Side-chain edits in a nanobody against a ChrR-like cupin

A tryptophan in the N-terminal loop is the largest residue at the site examined on the target, a ChrR-like cupin domain-containing protein from Pseudomonadota. The binder is a 115-residue nanobody, numbered sequentially rather than by an antibody scheme. All structures and binding effects here are computed, not measured.

Target sequence: MPDNQTPNWKIAGKNGVQGPVEGSLYYSSSTDDWQPTAAEGFWIKPLFEDAERGEKTLLMKVDPGAHVPSHTHAGELEQLFVLQGSFFDQDRTLQVGDYCCRAPDAAHSAGSEHGAILMVIYTRR

Starting nanobody: QLQLVESGGGLVQAGGSMRLSCAASRNVILYGMGWHRQAPGKQRELVAKIENGEPKYADSVKGRFTISRDNTKNTVYLQMNSLKVEDTAVYYCAAATDNPYLFYWGQGTQVTVSS

Predicted complex (target, then binder):
């Protein structure tokens, strides 16, 4: 059972939980604290990072009408899961509950016509 | 583990100038670098960025701020002229690699413009 009153309860900073993980670490995200990205209309909220192992988990919010042209992620597997709205790439529109994984260096575009929120996980390969 | 080391910042009178700098801790290829700022009670906003040698500016700073990049040092500079009280904020350096959704952020440096 988690216990939020003991010494093992950890409060994450603005960049989410920092690994490596020992025990259970917890983070409560805030809807008012989205961070900008290099892609206009794309915002993130970090949940977890372990820089040594190359692991990152984040939420991503995509504004209505936002898009980014085709790009790649060198050396990273990208996994995404749609939590809200819809999200498209060159090939498909993903709805709530849909999942996509992209091999390192797989080229893809990204956007949303009406807005979206996703969970995104990067793993260094 | 890329870290951004910011320098500059502090107190300056309105109409004055200040230069911020930000250097990457490792020699890695950075797709773009830039500056964002956050005033109390406001969301973080883009101030200026430079990608592929192309500078872009927020409308509120055009003509007053100049971003430049020294590619030999992986360093970005923000020259801020004609400073106004509304420029008061914490300024954050940001760098992007090949993933456009992930910025590396500096710790931030306070800029305070007094009237």
């Amino acid at each position: 059972m988690p216990d939020n009153q003991t010494p093992n309860w950890k409060i994450a900073g603005k960049n989410g939980v920092q690994g490596p993980v020992e025990g259970s670490l917890y983070y409560s995200s805030s809807t008012d604290d989205w961070q900008p990205t290099a892609a206009e209309g794309f915002w993130i909220k970090p949940l977890f990072e372990d820089a040594e192992r190359g692991e990152k988990t984040l939420l991503m919010k995509v504004d209505p009408g936002a898009h980014v042209p085709s790009h790649t992620h060198a050396g990273e597997l990208e996994q995404l899961f749609v939590l809200q709205g819809s999200f498209f790439d060159q090939d498909r529109t993903l709805q709530v509950g849909d999942y996509c994984c992209r091999a390192p260096d797989a080229a893809h575009s990204a956007g949303s016509e009406h807005g979206a929120i996703l969970m995104v996980i990067y793993t260094r390969r | 583990q890329l870290q951004l080391v910011e320098s500059g910042g502090g107190l300056v009178q309105a109409g004055g100038s200040m230069r911020l700098s930000c250097a990457a801790s490792r020699n890695v290829i950075l797709y773009g670098m830039g500056w964002h700022r956050q005033a109390p009670g406001k969301q973080r906003e883009l101030v200026a960025k430079i990608e592929n040698g192309e500078p872009k500016y927020a409308d509120s700073v055009k003509g007053r701020f100049t971003i430049s990049r020294d590619n030999t040092k992986n360093t970005v500079y923000l020259q801020m002229n004609s400073l106004k009280v509304e420029d008061t904020a914490v300024y954050y350096c940001a760098a992007a690699t090949d993933n456009p959704y992930l910025f590396y952020w500096g710790q931030g440096t306070q800029v305070t413009v007094s009237s």

Each nanobody variant is compared with the reference, the best design so far, and its edits are kept only if it becomes the new reference.

Editing tyrosine 101 to phenylalanine, in CDR3, is predicted to be favorable for binding. The starting design has no reliable placement, whereas Phe101 settles against target Ala39, Phe42, Met60, Val68, His71 and His73. This largely nonpolar pocket probably suits a ring with no hydroxyl to bury. The variant becomes the reference.

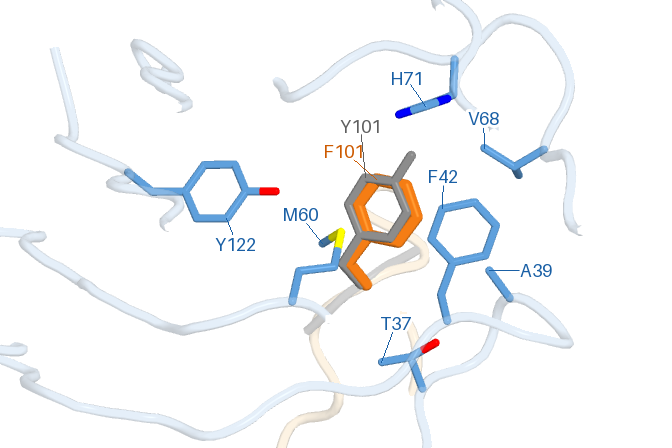
Tyrosine 101 to phenylalanine is shown with the old side chain gray, the new orange, and target residues, including Phe42, Met60 and His71, blue. Here and below, any dashes link polar atoms that lie close in one sampled model; the discussion ignores those that don't recur across predictions.

Predicted affinity with leucine 102 to isoleucine and phenylalanine 103 to leucine is greatly improved. The binder repositions, and residue 102 trades target Lys56 and Tyr122 for Trp9, while residue 103 stays against target Pro36, Thr37 and Ala38. Binder Arg44 reaches target Ile11, and binder Tyr104 meets target Asn8 and Trp9. Engaging the N-terminal loop may explain the gain, and both CDR3 edits are kept.

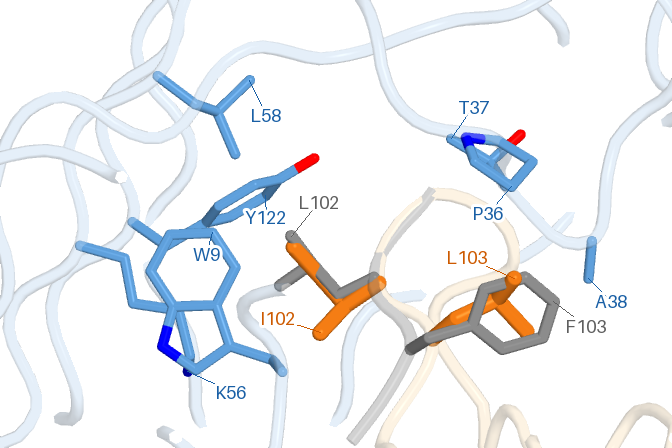
Leucine 102 to isoleucine and phenylalanine 103 to leucine appear with target Trp9, Thr37 and Tyr122.

For modelled binding, glycine 32 to glutamine in CDR1 with asparagine 52 to aspartate in CDR2 is detrimental. Neither position holds a steady contact before or after. Binder Leu103 loses target Pro36, but the contacts offer no clear explanation.

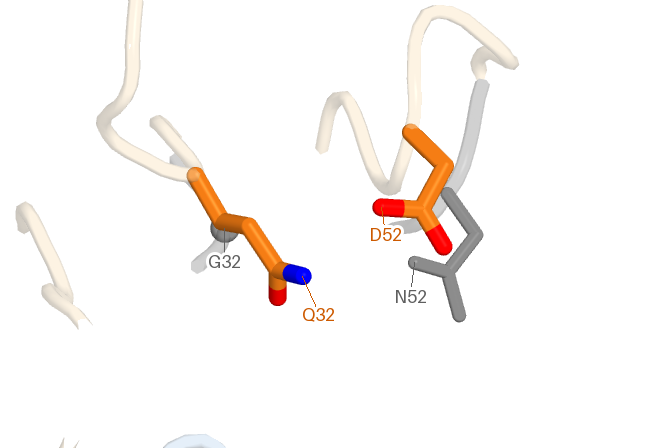
Glycine 32 to glutamine and asparagine 52 to aspartate appear with no target residue near enough to draw.

Isoleucine 102 to tryptophan with leucine 103 to isoleucine pushes predicted binding sharply downward. Residue 102 leaves target Trp9 for Ile44, Pro46, Glu49, Lys56 and Leu58, and residue 103 keeps only target Thr37. Binder Asn99 switches its hydrogen bond from target Tyr122 to Glu76, and binder Pro100 loses its backbone bond to target Ala39. The bulky indole may force the accompanying shift in pose.

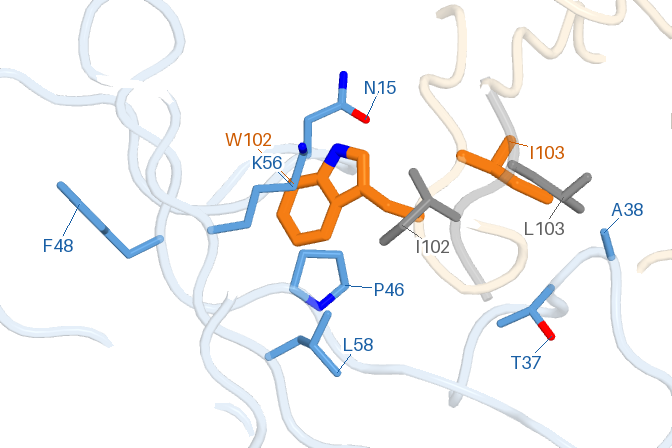
Isoleucine 102 to tryptophan and leucine 103 to isoleucine appear with target Thr37, Pro46 and Lys56.

For phenylalanine 101 to isoleucine with tyrosine 104 to tryptophan, the computed verdict is strongly destabilizing for binding. Ile101 retains target Phe42 and Met60 and adds Thr37 and Tyr122, but gives up Ala39, Val68 and both histidines. Residue 104 loses target Asn8 and Trp9. Poorer pocket filling and a looser hold on the loop could both contribute.

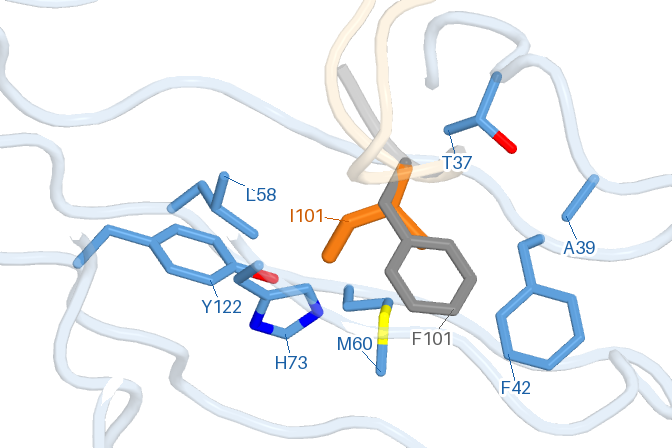
Phenylalanine 101 to isoleucine appears with target Phe42, Met60 and Tyr122.

Tyrosine 31 to asparagine with glycine 32 to glutamine is expected to favor binding. Tyr31 only grazes target Ala38, and Asn31 makes no lasting contact. Unlike glycine, Gln32 rests on target Ala38 and hydrogen-bonds to its backbone. Binder Asp98 gains packing against target His73, although binder Asn99 loses its bond to that histidine and binder Leu103 leaves target Pro36. The glutamine bond plausibly helps, but its absence in the earlier Gln32 variant suggests that it depends on the accompanying edit. Both edits enter the reference.

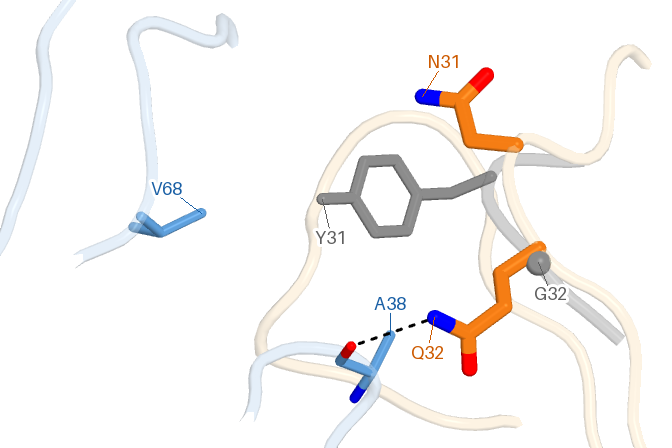
Tyrosine 31 to asparagine and glycine 32 to glutamine appear with target Ala38 and Val68.

Computed affinity for isoleucine 102 to arginine is severely compromised. In the current reference, Ile102 lies against target Trp9 and Tyr122. Arginine instead brings a positive charge near target Lys56, so repulsion probably compounds the lost packing. The binder moves, and its Asp98 releases target His73 and Ala74.

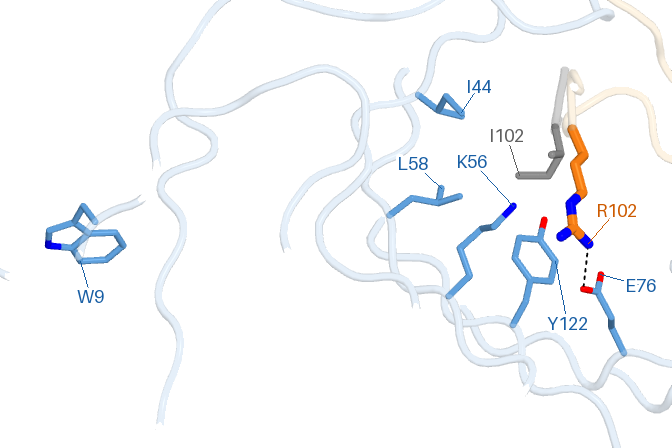
Isoleucine 102 to arginine appears with target Trp9, Lys56 and Tyr122.

As far as predicted binding goes, glutamine 32 to isoleucine with asparagine 99 to serine is highly detrimental. Ile32 still touches target Ala38, but its side chain cannot hydrogen-bond. The shorter Ser99 bonds to target His73 but loses asparagine's packing there, along with both packing and bonding to target Tyr122. Either loss could matter.

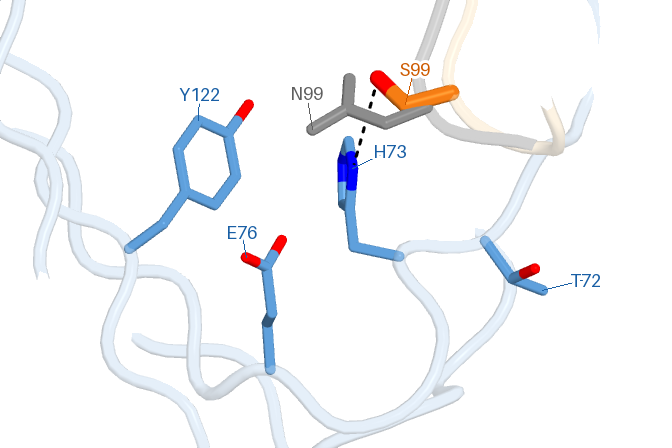
Asparagine 99 to serine appears with target His73, Glu76 and Tyr122.

Aspartate 98 to leucine pushes modelled binding downward. Aspartate lies against target His73 and hydrogen-bonds to the Ala74 backbone, whereas leucine merely brushes target His71, Thr72 and Ala74. This single edit suggests that the loop prefers a polar partner here.

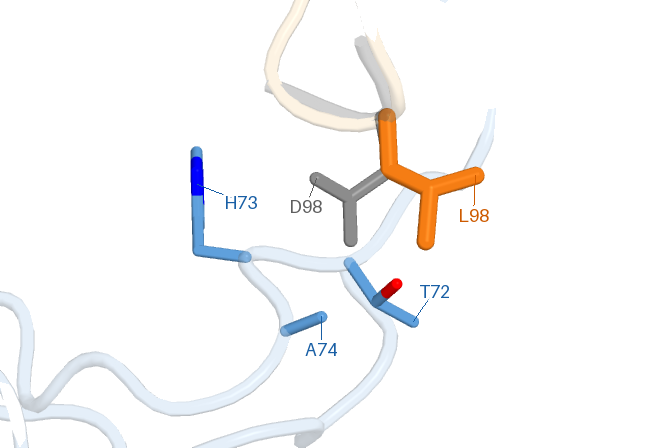
Aspartate 98 to leucine appears with target Thr72, His73 and Ala74.

Phenylalanine 101 to tyrosine with leucine 103 to phenylalanine is computed to destabilize binding. Tyr101 stays in the pocket, exchanging target Val68 for His73, and Phe103 adds target Pro36 to Thr37 and Ala38. A cost for burying the hydroxyl would agree with the first variant, though the two edits are not separated here.

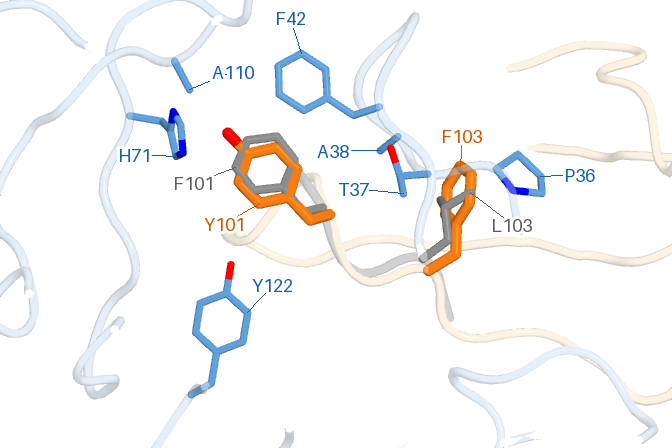
Phenylalanine 101 to tyrosine and leucine 103 to phenylalanine appear with target Pro36, Phe42 and His71.

Aspartate 98 to valine with isoleucine 102 to valine is predicted to be very unfavorable for binding. Val98 touches target Ala74 but lacks the hydrogen bond and the His73 contact. The smaller Val102 loses target Trp9 and only skims Lys56 and Tyr122. Binder Arg44 and Tyr104 also release target Ile11 and Trp9, suggesting that two patches weaken together.

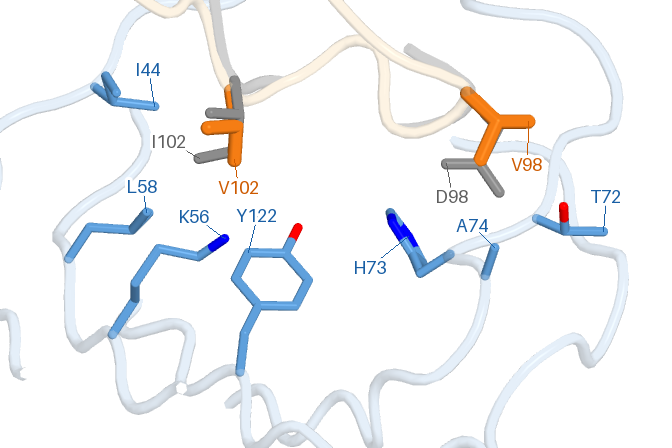
Aspartate 98 to valine and isoleucine 102 to valine appear with target Lys56, Ala74 and Tyr122.

Expected affinity for glutamine 32 to tyrosine with phenylalanine 101 to tyrosine is compromised. Tyr32 meets target Ala38 without glutamine's hydrogen bond, and binder Pro100 loses its backbone bond to target Ala39. Tyr101 keeps the pocket contacts and adds target His73, so the lost bonds or the buried hydroxyl are likelier causes than lost packing.

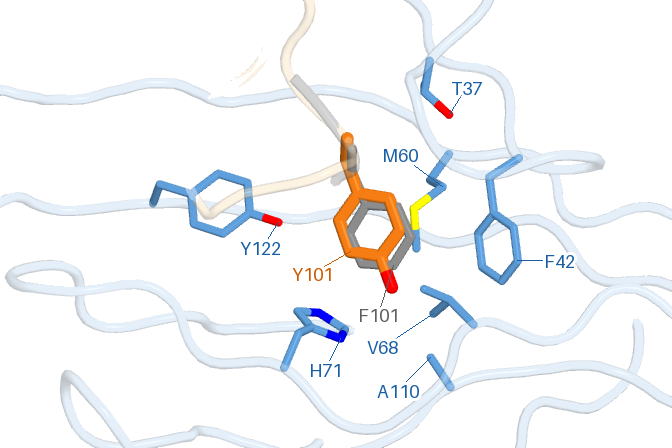
Phenylalanine 101 to tyrosine appears with target Phe42, Met60 and Val68.

In terms of computed binding, phenylalanine 101 to tyrosine with isoleucine 102 to valine is detrimental. Tyr101 swaps target Val68 for His73, while Val102 keeps target Trp9 but no longer reaches Tyr122. Added polarity in the pocket and a shorter neighbor may each play a part.

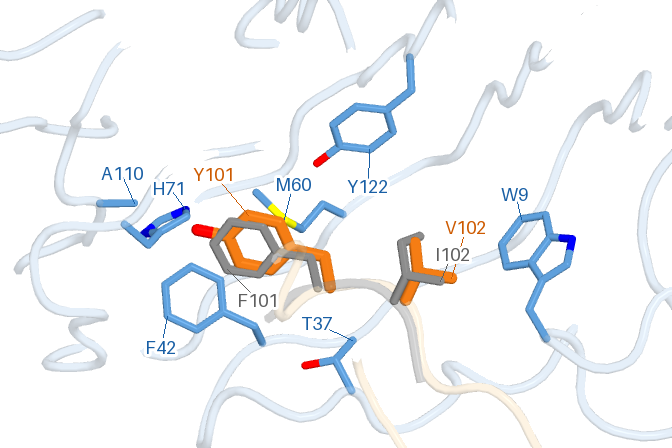
Phenylalanine 101 to tyrosine and isoleucine 102 to valine appear with target Trp9, Phe42 and Tyr122.

Aspartate 98 to isoleucine with phenylalanine 101 to leucine drives predicted binding steeply downward. The binder can no longer be placed reliably, so its new contacts are unknown. Removing both the carboxylate that bonds to target Ala74 and the ring that fills the pocket is a plausible cause.

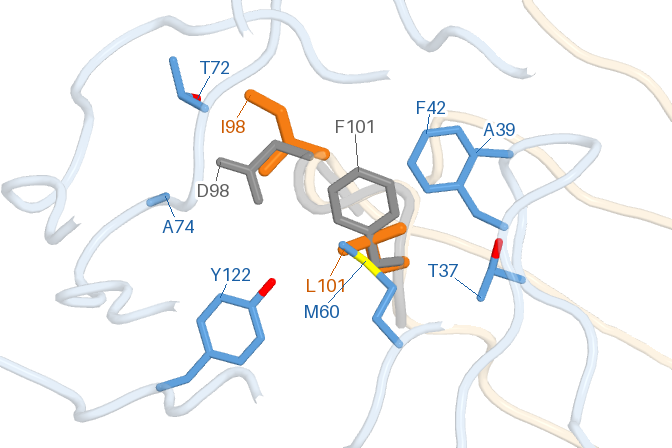
Aspartate 98 to isoleucine and phenylalanine 101 to leucine appear with target Phe42, Met60 and Ala74.

For asparagine 99 to glutamate with leucine 103 to histidine, the modelled verdict is strongly destabilizing for binding. No trustworthy pose emerges to explain it. The edits put a charge where an amide meets target His73 and Tyr122, and a polar ring where leucine meets target Thr37 and Ala38; either might fit poorly.

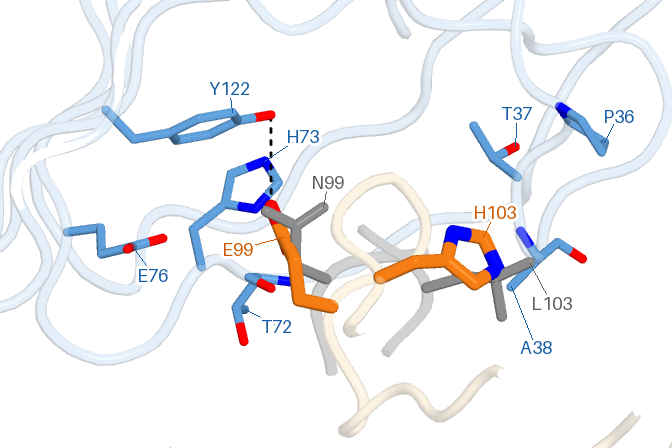
Asparagine 99 to glutamate and leucine 103 to histidine appear with target Thr37, His73 and Glu76.

Isoleucine 102 to leucine with leucine 103 to phenylalanine is expected to be unfavorable for binding. These restored starting residues keep the reference's contacts and add target Lys56 and Pro36, respectively. The contacts alone do not explain the decline, but its direction agrees with the second variant and suggests that side-chain shape matters.

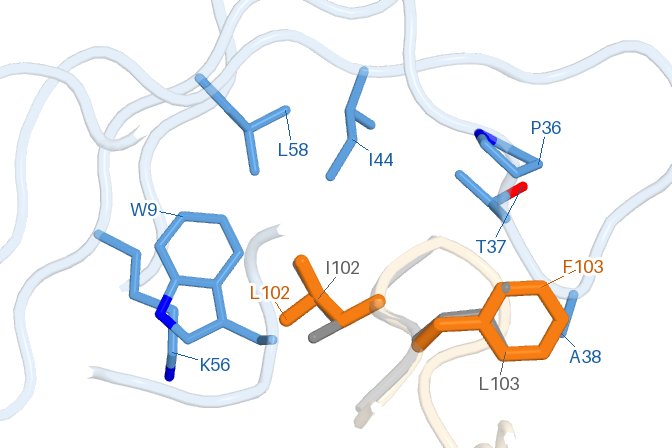
Isoleucine 102 to leucine and leucine 103 to phenylalanine appear with target Trp9, Pro36 and Lys56.

The best design carries Asn31, Gln32, Phe101, Ile102 and Leu103. It has a confidently modelled interface and is predicted to bind far better than the start.

Final nanobody: QLQLVESGGGLVQAGGSMRLSCAASRNVILNQMGWHRQAPGKQRELVAKIENGEPKYADSVKGRFTISRDNTKNTVYLQMNSLKVEDTAVYYCAAATDNPFILYWGQGTQVTVSS

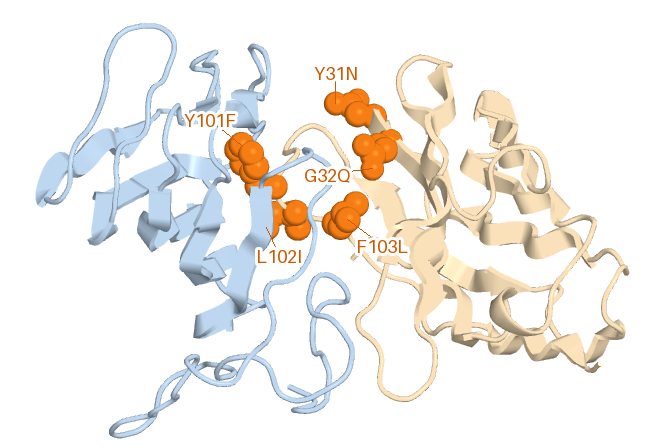
The whole final complex shows the target in pale blue, the binder in pale orange, and side chains that differ from the start as orange spheres.

The predictions favor an interface carried by binder residues 98 to 104. They favor phenylalanine at 101 for the pocket around target Phe42 and Met60, and isoleucine at 102 paired with leucine at 103, the former against target Trp9 and Tyr122 and the latter against Thr37 and Ala38. Around this nonpolar core, they favor hydrogen-bonding side chains: binder Gln32 and Asp98 for the backbones of target Ala38 and Ala74, and binder Asn99 for target Tyr122. Binder Pro100 adds backbone bonds, binder Tyr104 and Trp105 hold the target's N-terminal loop, and binder Lys49 and Lys56, never edited, form salt bridges with target Glu40. Single edits argue against a hydroxyl on the ring at 101, a positive charge at 102 and a nonpolar residue at 98. Paired edits also caution, less directly, against aliphatic residues at 101, larger or smaller residues at 102, and replacing the amides at 32 and 99.